Student: How does an antibody grip a site that is mostly greasy, with exposed methionines and aromatic rings, yet is flanked by positively charged arginines? The target is a bacterial 2-hydroxy-3-oxopropionate reductase, or possibly one domain of it.

Target: MKVGFIGTGVMGHAIVLRLMNAGHELFVYNRTKNKTDDLVAEGATWKDTPKEITDASDIVFYYGRLPSRCGTGIL

Starting antibody Fv: VH: EVQLQESGAELMKPGASVKISCKATGYDFTRHFMEWIKQRPGHSLEWIGEILALFGLIYYNEKVKGKVTFTADASSNTAYMQLSSLTSEDSAVYYCARGHHVEAYWGQGTTLTVSS VL: DIELTQSPATLSVTPGDSVSLSCRASQSVDDALHWYQQKSHESPRLLIKYADDLESGIPSRFSGSGSGTDFTLSINSVETEDFGVYFCQQRFQYPVTFGGGTKLDIK

Computed backbone of the complex, before any changes:
Amino acid sequence: MKVGFIGTGVMGHAIVLRLMNAGHELFVYNRTKNKTDDLVAEGATWKDTPKEITDASDIVFYYGRLPSRCGTGIL
Amino acid sequence: EVQLQESGAELMKPGASVKISCKATGYDFTRHFMEWIKQRPGHSLEWIGEILALFGLIYYNEKVKGKVTFTADASSNTAYMQLSSLTSEDSAVYYCARGHHVEAYWGQGTTLTVSS
Amino acid sequence: DIELTQSPATLSVTPGDSVSLSCRASQSVDDALHWYQQKSHESPRLLIKYADDLESGIPSRFSGSGSGTDFTLSINSVETEDFGVYFCQQRFQYPVTFGGGTKLDIK
């Protein structure tokens, strides 16, 4: 399954690693790209924008602070 | 409307096993983390762990290593937590909660009493 | 594990008073600090997410502040329905942990 993940702080990073270790294809975005460099080294695919994440993924998780709209992990 | 309904109170003997259920309604529970939290009388909340059923992704707090098993049944939209080798330290209220990064929806709690 | 230390343990007030509850983390949790209220015989209720983001449906007399290690929950003009126990929670890193709680009692 192609899994998109937006927000790779400490918790999000750990979740992405667990999903990759389970054999899923991960597409990652974070506002600060350098927080994803080791995930990309482990096999995740960086996307430049959240839109590219949603376009590449079967399901998308968001983990982290949201603006006033939504706190769920699914877009 | 999102709701989490837990199974009823349990009175158990030491050494037994128990399985607590958490039935979700109003959403596809397999696409969200289900959190499990313990609260002993007069104590704070203790995070047991979480399951993301769609991916079979499970994390246990190291403090519950070997004590707890999470399972899920997608057809009944129900999550389960099994506790084994019960002791009096397992006497507590157990909550399920829907989260990703915060727990906005909580079950009503399942009271477990382990008496010798 | 990240330890959260809440103070005071108990706070006795009269309705109408304004109060501040403290949560201190043993290491930085950035803004991944959340506040819950638990009334007697009830499940916890989410009040504040990410230190200062008021959950939908929570009265505006509740507010949160802080980042890193020092966090505050404030209640402006306490009402009788506010009495109960308040917990902070960090979800910065595994395992998720809670503070010991602050009991808000009627004086």
């Amino acid at each position: 399954m192609k899994v998109g993940f937006i927000g790779t702080g400490v918790m999000g990073h750990a979740i992405v690693l667990r999903l990759m270790n389970a054999g899923h294809e991960l597409f990652v975005y974070n506002r600060t790209k350098n927080k994803t460099d080791d995930l990309v080294a482990e096999g995740a695919t960086w996307k430049d924008t959240p839109k590219e994440i949603t376009d590449a993924s079967d399901i998308v998780f968001y983990y982290g602070r949201l603006p006033s709209r939504c706190g769920t992990g699914i877009l | 409307e999102v709701q989490l309904q837990e199974s009823g109170a349990e009175l158990m003997k030491p050494g037994a096993s128990v399985k607590i259920s958490c039935k979700a309604t109003g959403y596809d529970f397999t696409r969200h983390f289900m959190e499990w939290i313990k609260q002993r009388p007069g104590h704070s909340l203790e995070w047991i762990g979480e399951i993301l059923a769609l991916f079979g992704l499970i994390y246990y707090n190291e403090k519950v290593k070997g004590k707890v098993t999470f399972t899920a049944d997608a057809s009944s939209n129900t999550a389960y937590m099994q506790l084994s080798s019960l002791t009096s330290e397992d006497s507590a209220v157990y909550y399920c909660a829907r989260g990703h990064h915060v727990e906005a929806y909580w079950g009503q709690g399942t009271t477990l009493t382990v008496s010798s | 594990d990240i330890e959260l230390t809440q103070s005071p343990a108990t706070l006795s007030v009269t309705p109408g008073d304004s109060v501040s509850l403290s949560c201190r983390a043993s290491q930085s949790v950035d803004d991944a600090l959340h506040w819950y209220q638990q009334k007697s015989h009830e499940s916890p209720r989410l009040l504040i997410k990410y230190a200062d983001d008021l959950e939908s449906g929570i009265p505006s007399r509740f507010s949160g502040s802080g980042s890193g290690t020092d966090f505050t929950l404030s209640i402006n003009s306490v009402e009788t329905e506010d009495f109960g126990v308040y917990f902070c929670q960090q979800r910065f890193q595994y395992p998720v942990t809670f503070g010991g709680g602050t009991k808000l009692d009627i004086k």

Tutor: It has to cover the nonpolar surface while giving nearby polar groups partners or access to water. The structures and binding effects here all come from computation, and none is an experimental result. Numbering runs sequentially along each chain. Antibody residues are marked heavy or light, and unmarked ones belong to the target. Each mutant is built on the running best, initially the starting antibody, and replaces it only by outperforming it.

Student: What does light R91K + light F92H do in CDR-L3?

Tutor: Predicted binding is about the same, so neither change is kept. Light Lys91 lies against Met11 as the arginine does. Light His92 retains the phenylalanine's contact with Val10 and adds a backbone-to-backbone hydrogen bond with Met11, without evident benefit.

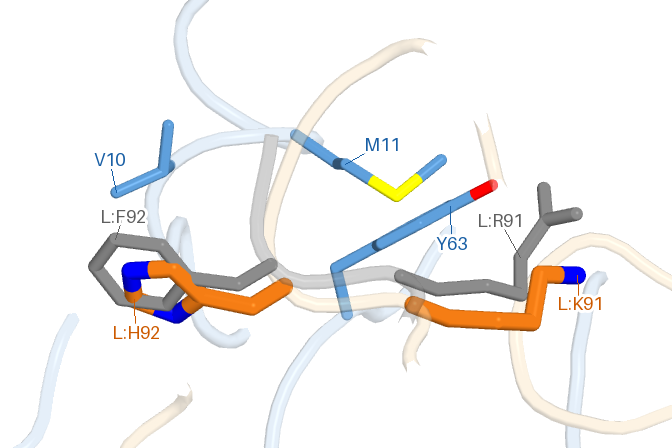
Light R91K + light F92H near Val10, Met11 and Tyr63, with old side chains gray, new ones orange and target residues blue. The close-ups each come from a single predicted structure, whose polar contacts are dashed; only those that persist from model to model count as bonds in the text.

Student: And heavy L57M + light Y94Q?

Tutor: The modelled interface deteriorates. In CDR-H2, heavy Met57 keeps the leucine's contact with Leu19 but trades Arg18 for Ile15. Light Gln94 still meets Met11, though a polar amide probably covers a methionine less well than a ring does. Either change could be responsible.

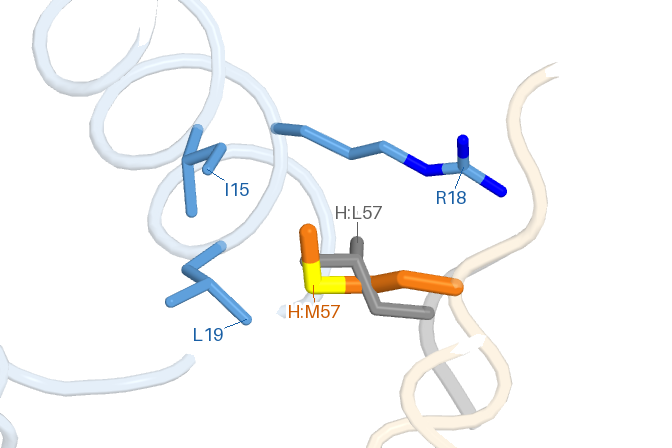
Heavy L57M beside Ile15, Arg18 and Leu19.

Student: What about heavy F55Y + light Y94V?

Tutor: Predicted binding is weaker, and the antibody docks differently. Heavy Phe55, in CDR-H2, nestles among Met1, Val3, Leu19, His24 and Phe61, whereas the tyrosine ends up by Gly73 and Ile74. Light Val94 leaves Met11 for the stretch from Tyr62 to Arg65. With everything moved, the cause is hard to assign.

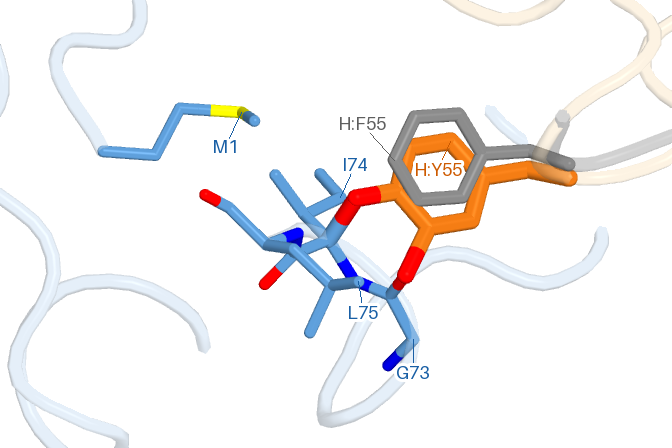
Heavy F55Y with Met1, Gly73, Ile74 and Leu75, the old binder overlaid on the new pose.

Student: Suppose the combination is heavy L52I + heavy F55Y?

Tutor: This mutant has weaker predicted binding. Heavy Ile52 touches Phe61 as the leucine does, and heavy Tyr55 stays in the phenylalanine's pocket, also reaching Ile59. Burying a hydroxyl among mostly nonpolar side chains may cost more than the extra contact returns.

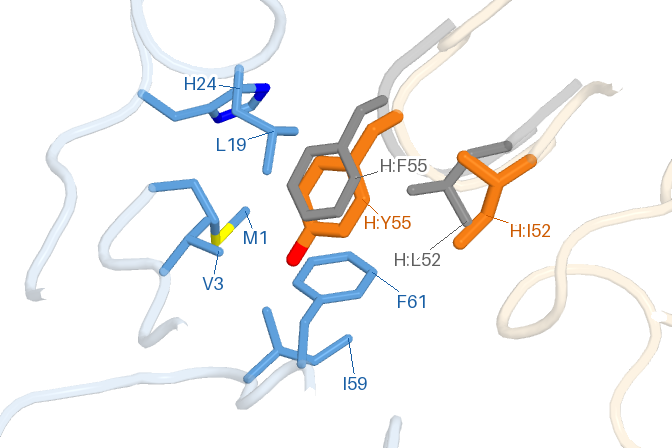
Heavy L52I + heavy F55Y among Met1, Val3, Leu19, His24, Ile59 and Phe61.

Student: How does heavy R31N + heavy H101N fare?

Tutor: The modelled interface is essentially unchanged. In CDR-H1, heavy Arg31 rests against Ile59 and Ile74, which the shorter asparagine only grazes. In CDR-H3, heavy Asn101 keeps the histidine's contact with Tyr63 and hydrogen-bonds to the Gly64 backbone. Loss and gain may cancel.

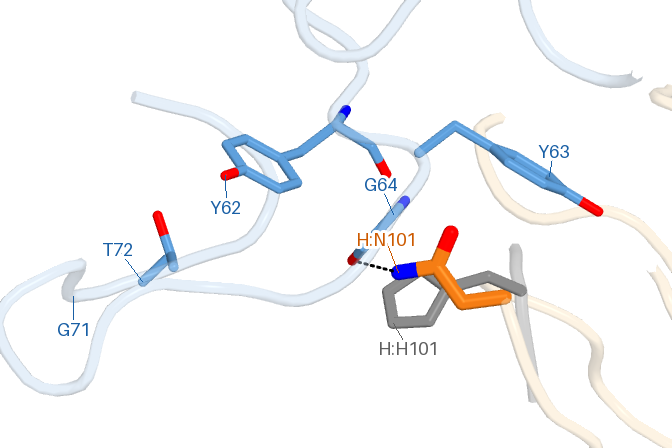
Heavy H101N near Tyr62, Tyr63 and Gly64.

Student: What happens with heavy Y59R + light D52V?

Tutor: Predicted binding holds level. Heavy Arg59, in CDR-H2, replaces a ring lying against Arg18 with a like charge, and light Val52, in CDR-L2, gives up the salt bridge to Arg65. Both look costly, but light Asp53 picks up that bridge, which may cushion the loss.

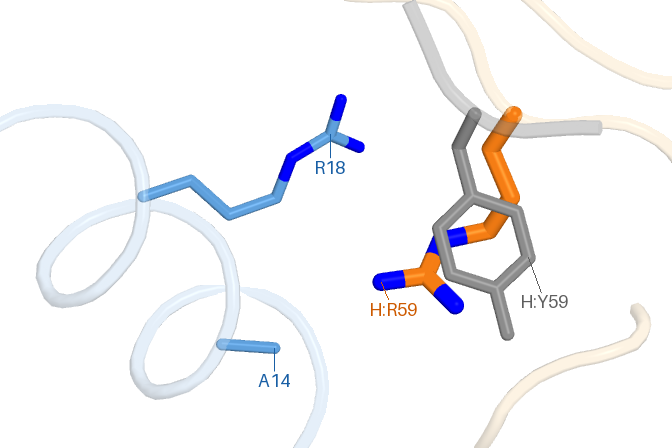
Heavy Y59R beside Ala14 and Arg18.

Student: And heavy F55Y + heavy R98L?

Tutor: The modelled interface gets worse. Heavy Tyr55 gains a backbone hydrogen bond with His24 but loses Leu19, and heavy His100 slips off Phe61. Heavy position 98, at the base of CDR-H3, has no lasting target contact with either residue. All the F55Y mutants do worse, which suggests the pocket prefers phenylalanine, although that change never appears alone.

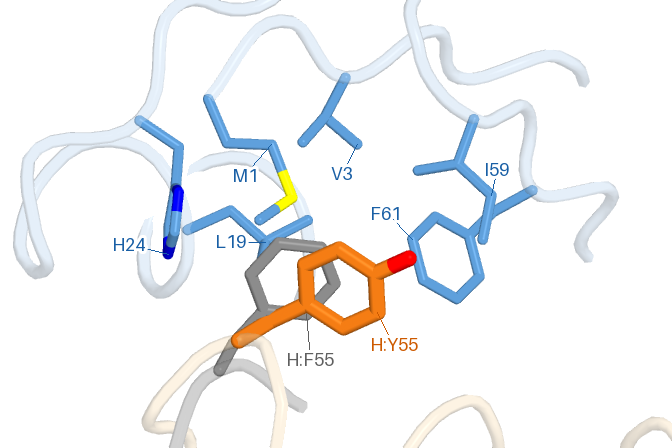
Heavy F55Y amid Met1, Val3, Leu19, His24, Ile59 and Phe61.

Student: What comes of heavy L52I + light R91E?

Tutor: There is no real shift in predicted binding. Heavy Ile52 keeps the contact with Phe61, which heavy Phe33 now joins, while light Glu91 loosens the arginine's hold on Met11. Isoleucine seems tolerated, which points further toward F55Y as the trouble in their earlier pairing.

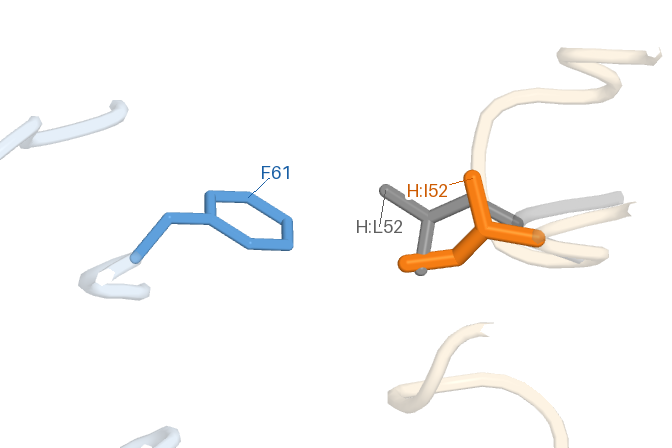
Heavy L52I next to Phe61.

Student: How about heavy H101K + light Y94W?

Tutor: Predicted binding is stronger, and this mutant becomes the running best. Light Tyr94 touches only Met11, but the larger tryptophan spreads across Met11, Ala14 and Ile15, a nonpolar helix face suited to a broad ring. Heavy Lys101 merely brushes Tyr62 and Tyr63, where the histidine sits firmly against Tyr63. Heavy Tyr59 also gains a hydrogen bond to Arg18. Tryptophan is the likelier contributor, but the changes come together and both carry forward.

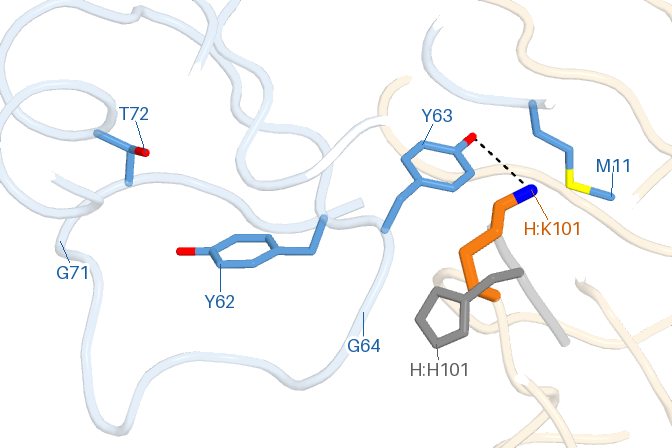
Heavy H101K with Met11, Tyr62, Tyr63 and Gly64.

Student: What does heavy H32F + light Q93V do?

Tutor: The modelled interface deteriorates sharply, and the binding orientation changes. Heavy His32 contacts Leu75 in the running best, while the phenylalanine only skims Asp58 and Ile59. Light position 93 leaves Val10 for a faint contact with the target's Arg31. Both changes remove polar groups, but the contacts don't explain the move.

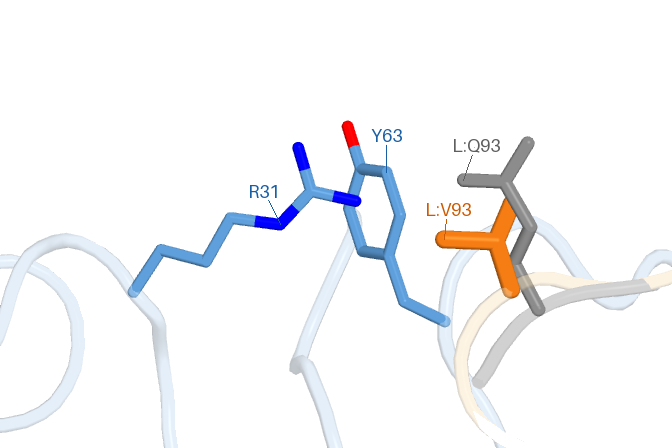
Light Q93V near the target's Arg31 and Tyr63, the old binder overlaid on the new pose.

Student: And heavy K101F + light Y50D?

Tutor: Predicted binding stays much as it is. Heavy Phe101 lies more fully against Tyr62 and Tyr63 than the lysine does. In CDR-L2, light Asp50 still touches Arg65 but loses the tyrosine's contact and hydrogen bond with Gly64. Better ring packing may offset that loss.

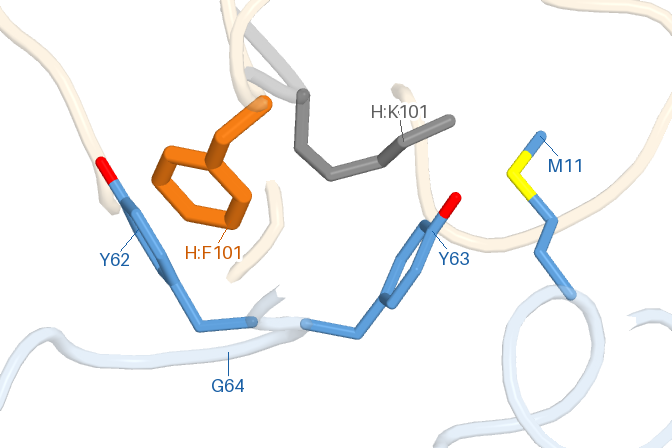
Heavy K101F with Met11, Tyr62, Tyr63 and Gly64.

Student: What about light D52E + light F92I?

Tutor: The modelled interface neither gains nor loses. The longer light Glu52 preserves the salt bridge to Arg65, and light Asp53 adds another. Light Ile92 only grazes Val10 and Met11, where phenylalanine sits snugly on Val10. Extra charge pairing brings no net advantage here.

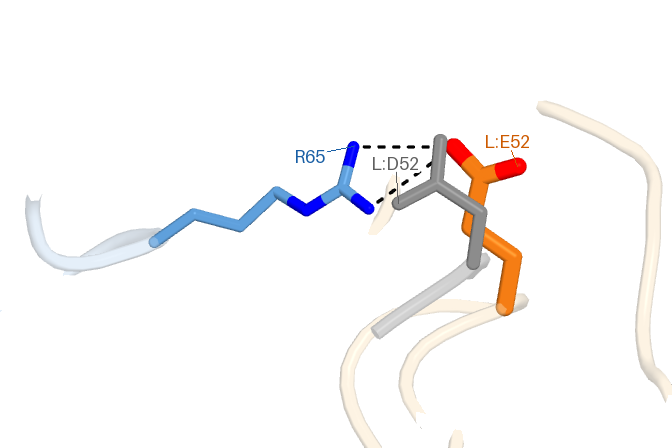
Light D52E beside Arg65.

Student: How does heavy L52M + light D52N turn out?

Tutor: The modelled interface improves, so both changes enter the running best. Heavy Met52 meets Phe61 as the leucine does, and its flexible, sulfur-containing side chain may fit the ring more closely. Light Asn52 exchanges the salt bridge with Arg65 for a hydrogen bond, so that charge appears dispensable, as the valine mutant also suggests. Neither change can claim the credit alone.

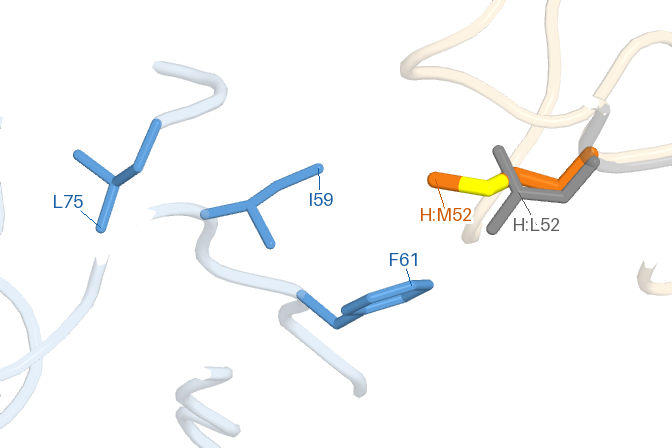
Heavy L52M near Ile59, Phe61 and Leu75.

Student: And heavy Y59D + light Y50F?

Tutor: Predicted binding weakens, and the pose slides. Heavy Asp59 loses the tyrosine's hydrogen bond to Arg18 and only brushes Arg65. Light Phe50, lacking the hydroxyl, leaves Gly64 and Arg65 for Pro50, Lys51 and Thr54. Each tyrosine is replaced in an earlier mutant without net harm, so losing both together may be the problem.

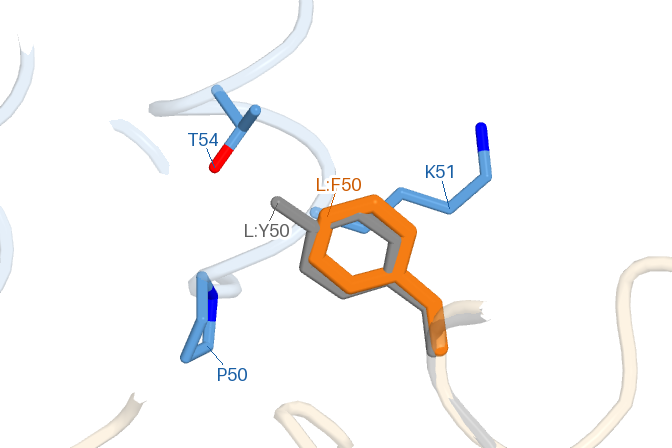
Light Y50F with Pro50, Lys51 and Thr54, the old binder overlaid on the new pose.

Student: What happens with heavy L57F + light Y50R?

Tutor: Here predicted binding is weaker. Heavy Phe57 adds Ile15 and Leu19 to the leucine's contact with Arg18. Light Arg50 stays against Gly64 and Arg65, but loses the hydrogen bond to Gly64 and puts a positive charge beside Arg65. Repulsion is plausible, though the bulkier heavy residue may also fit poorly.

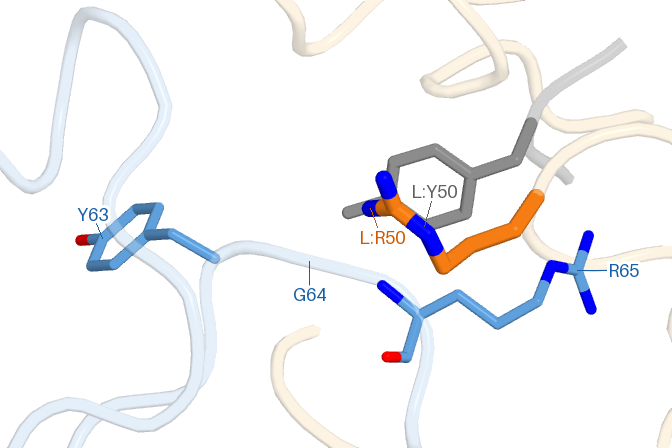
Light Y50R beside Tyr63, Gly64 and Arg65.

Student: What does heavy F33L + heavy H100S give?

Tutor: Predicted binding is far weaker. Heavy Phe33, in CDR-H1, spans Ile15 and Phe61, whereas leucine hardly reaches Tyr63. Heavy His100, in CDR-H3, lies along Phe61, Tyr62 and Tyr63 and hydrogen-bonds to the Tyr62 backbone, and serine holds none of this. Removing both rings probably hollows out the center of the interface.

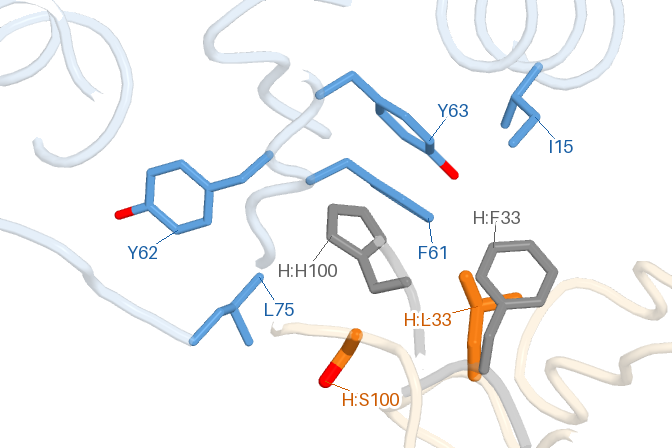
Heavy F33L + heavy H100S with Ile15, Phe61, Tyr62, Tyr63 and Leu75.

Student: And heavy F33A + heavy L57V?

Tutor: The modelled interface deteriorates severely, with the antibody in a different pose. Heavy Ala33 makes no lasting contact, and heavy Val57 leaves Arg18 for Phe61, Pro67 and Ile74. Both mutants that shrink heavy Phe33 fare badly, suggesting that its ring is an anchor, though each carries another change.

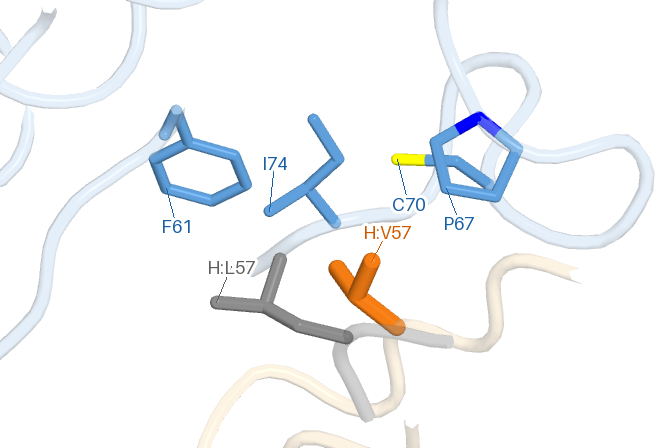
Heavy L57V near Phe61, Pro67, Cys70 and Ile74, the old binder overlaid on the new pose.

Student: How about heavy R98D + light V96N?

Tutor: Predicted binding is weaker. Heavy position 98 stays clear of the target, and light Asn96, in CDR-L3, skims Met11 just as the valine does. The contacts don't explain this. Heavy Arg98 may support its loop, which would also fit the leucine mutant.

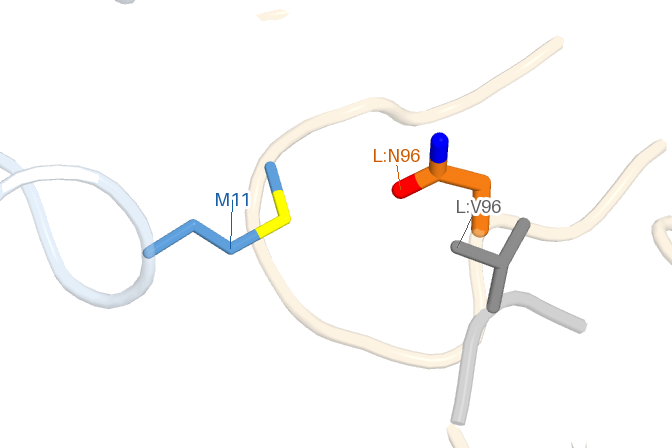
Light V96N next to Met11.

Student: Which design is best overall?

Tutor: The one carrying heavy L52M + heavy H101K + light D52N + light Y94W. Its predicted binding is far stronger than the starting antibody's, and its interface is modelled with confidence.

Final antibody Fv: VH: EVQLQESGAELMKPGASVKISCKATGYDFTRHFMEWIKQRPGHSLEWIGEIMALFGLIYYNEKVKGKVTFTADASSNTAYMQLSSLTSEDSAVYYCARGHKVEAYWGQGTTLTVSS VL: DIELTQSPATLSVTPGDSVSLSCRASQSVDDALHWYQQKSHESPRLLIKYANDLESGIPSRFSGSGSGTDFTLSINSVETEDFGVYFCQQRFQWPVTFGGGTKLDIK

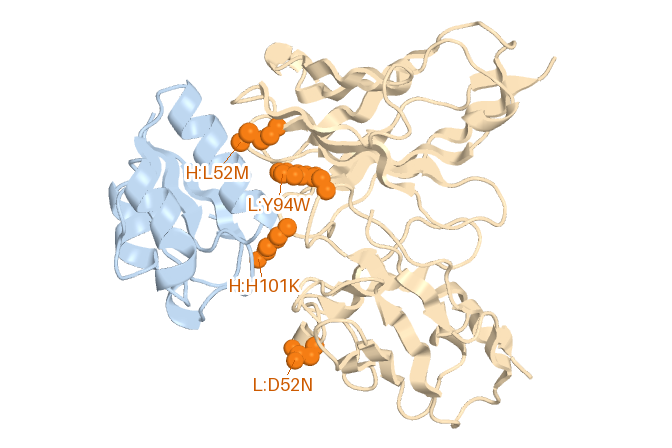
The final complex, with the target pale blue, the binder pale orange and side chains that differ from the start as orange spheres.

Student: So what does this target want from a binder?

Tutor: The predictions favor broad coverage of its nonpolar surface, although paired changes make each assignment an inference. Heavy Phe55 fills the pocket around Val3 and Leu19, heavy Phe33 spans Ile15 and Phe61, and heavy His100 follows Phe61 through Tyr63. Flexible heavy Met52 suits Phe61, and light Trp94 covers Met11, Ala14 and Ile15.

At the edges, they favor neutral hydrogen-bonding partners: heavy Tyr59 for Arg18, and light Tyr50 and light Asn52 for Gly64 and Arg65, with light Asp31 supplying a salt bridge. Heavy position 101 and light positions 91 and 92 appear more forgiving.

They argue against a hydroxyl at heavy 55, smaller side chains at heavy 33, heavy 100 or light 94, and a positive charge at light 50. Heavy Leu57, heavy Arg98, heavy His32 and light Gln93 are also best left alone, since every mutant altering them has weaker predicted binding.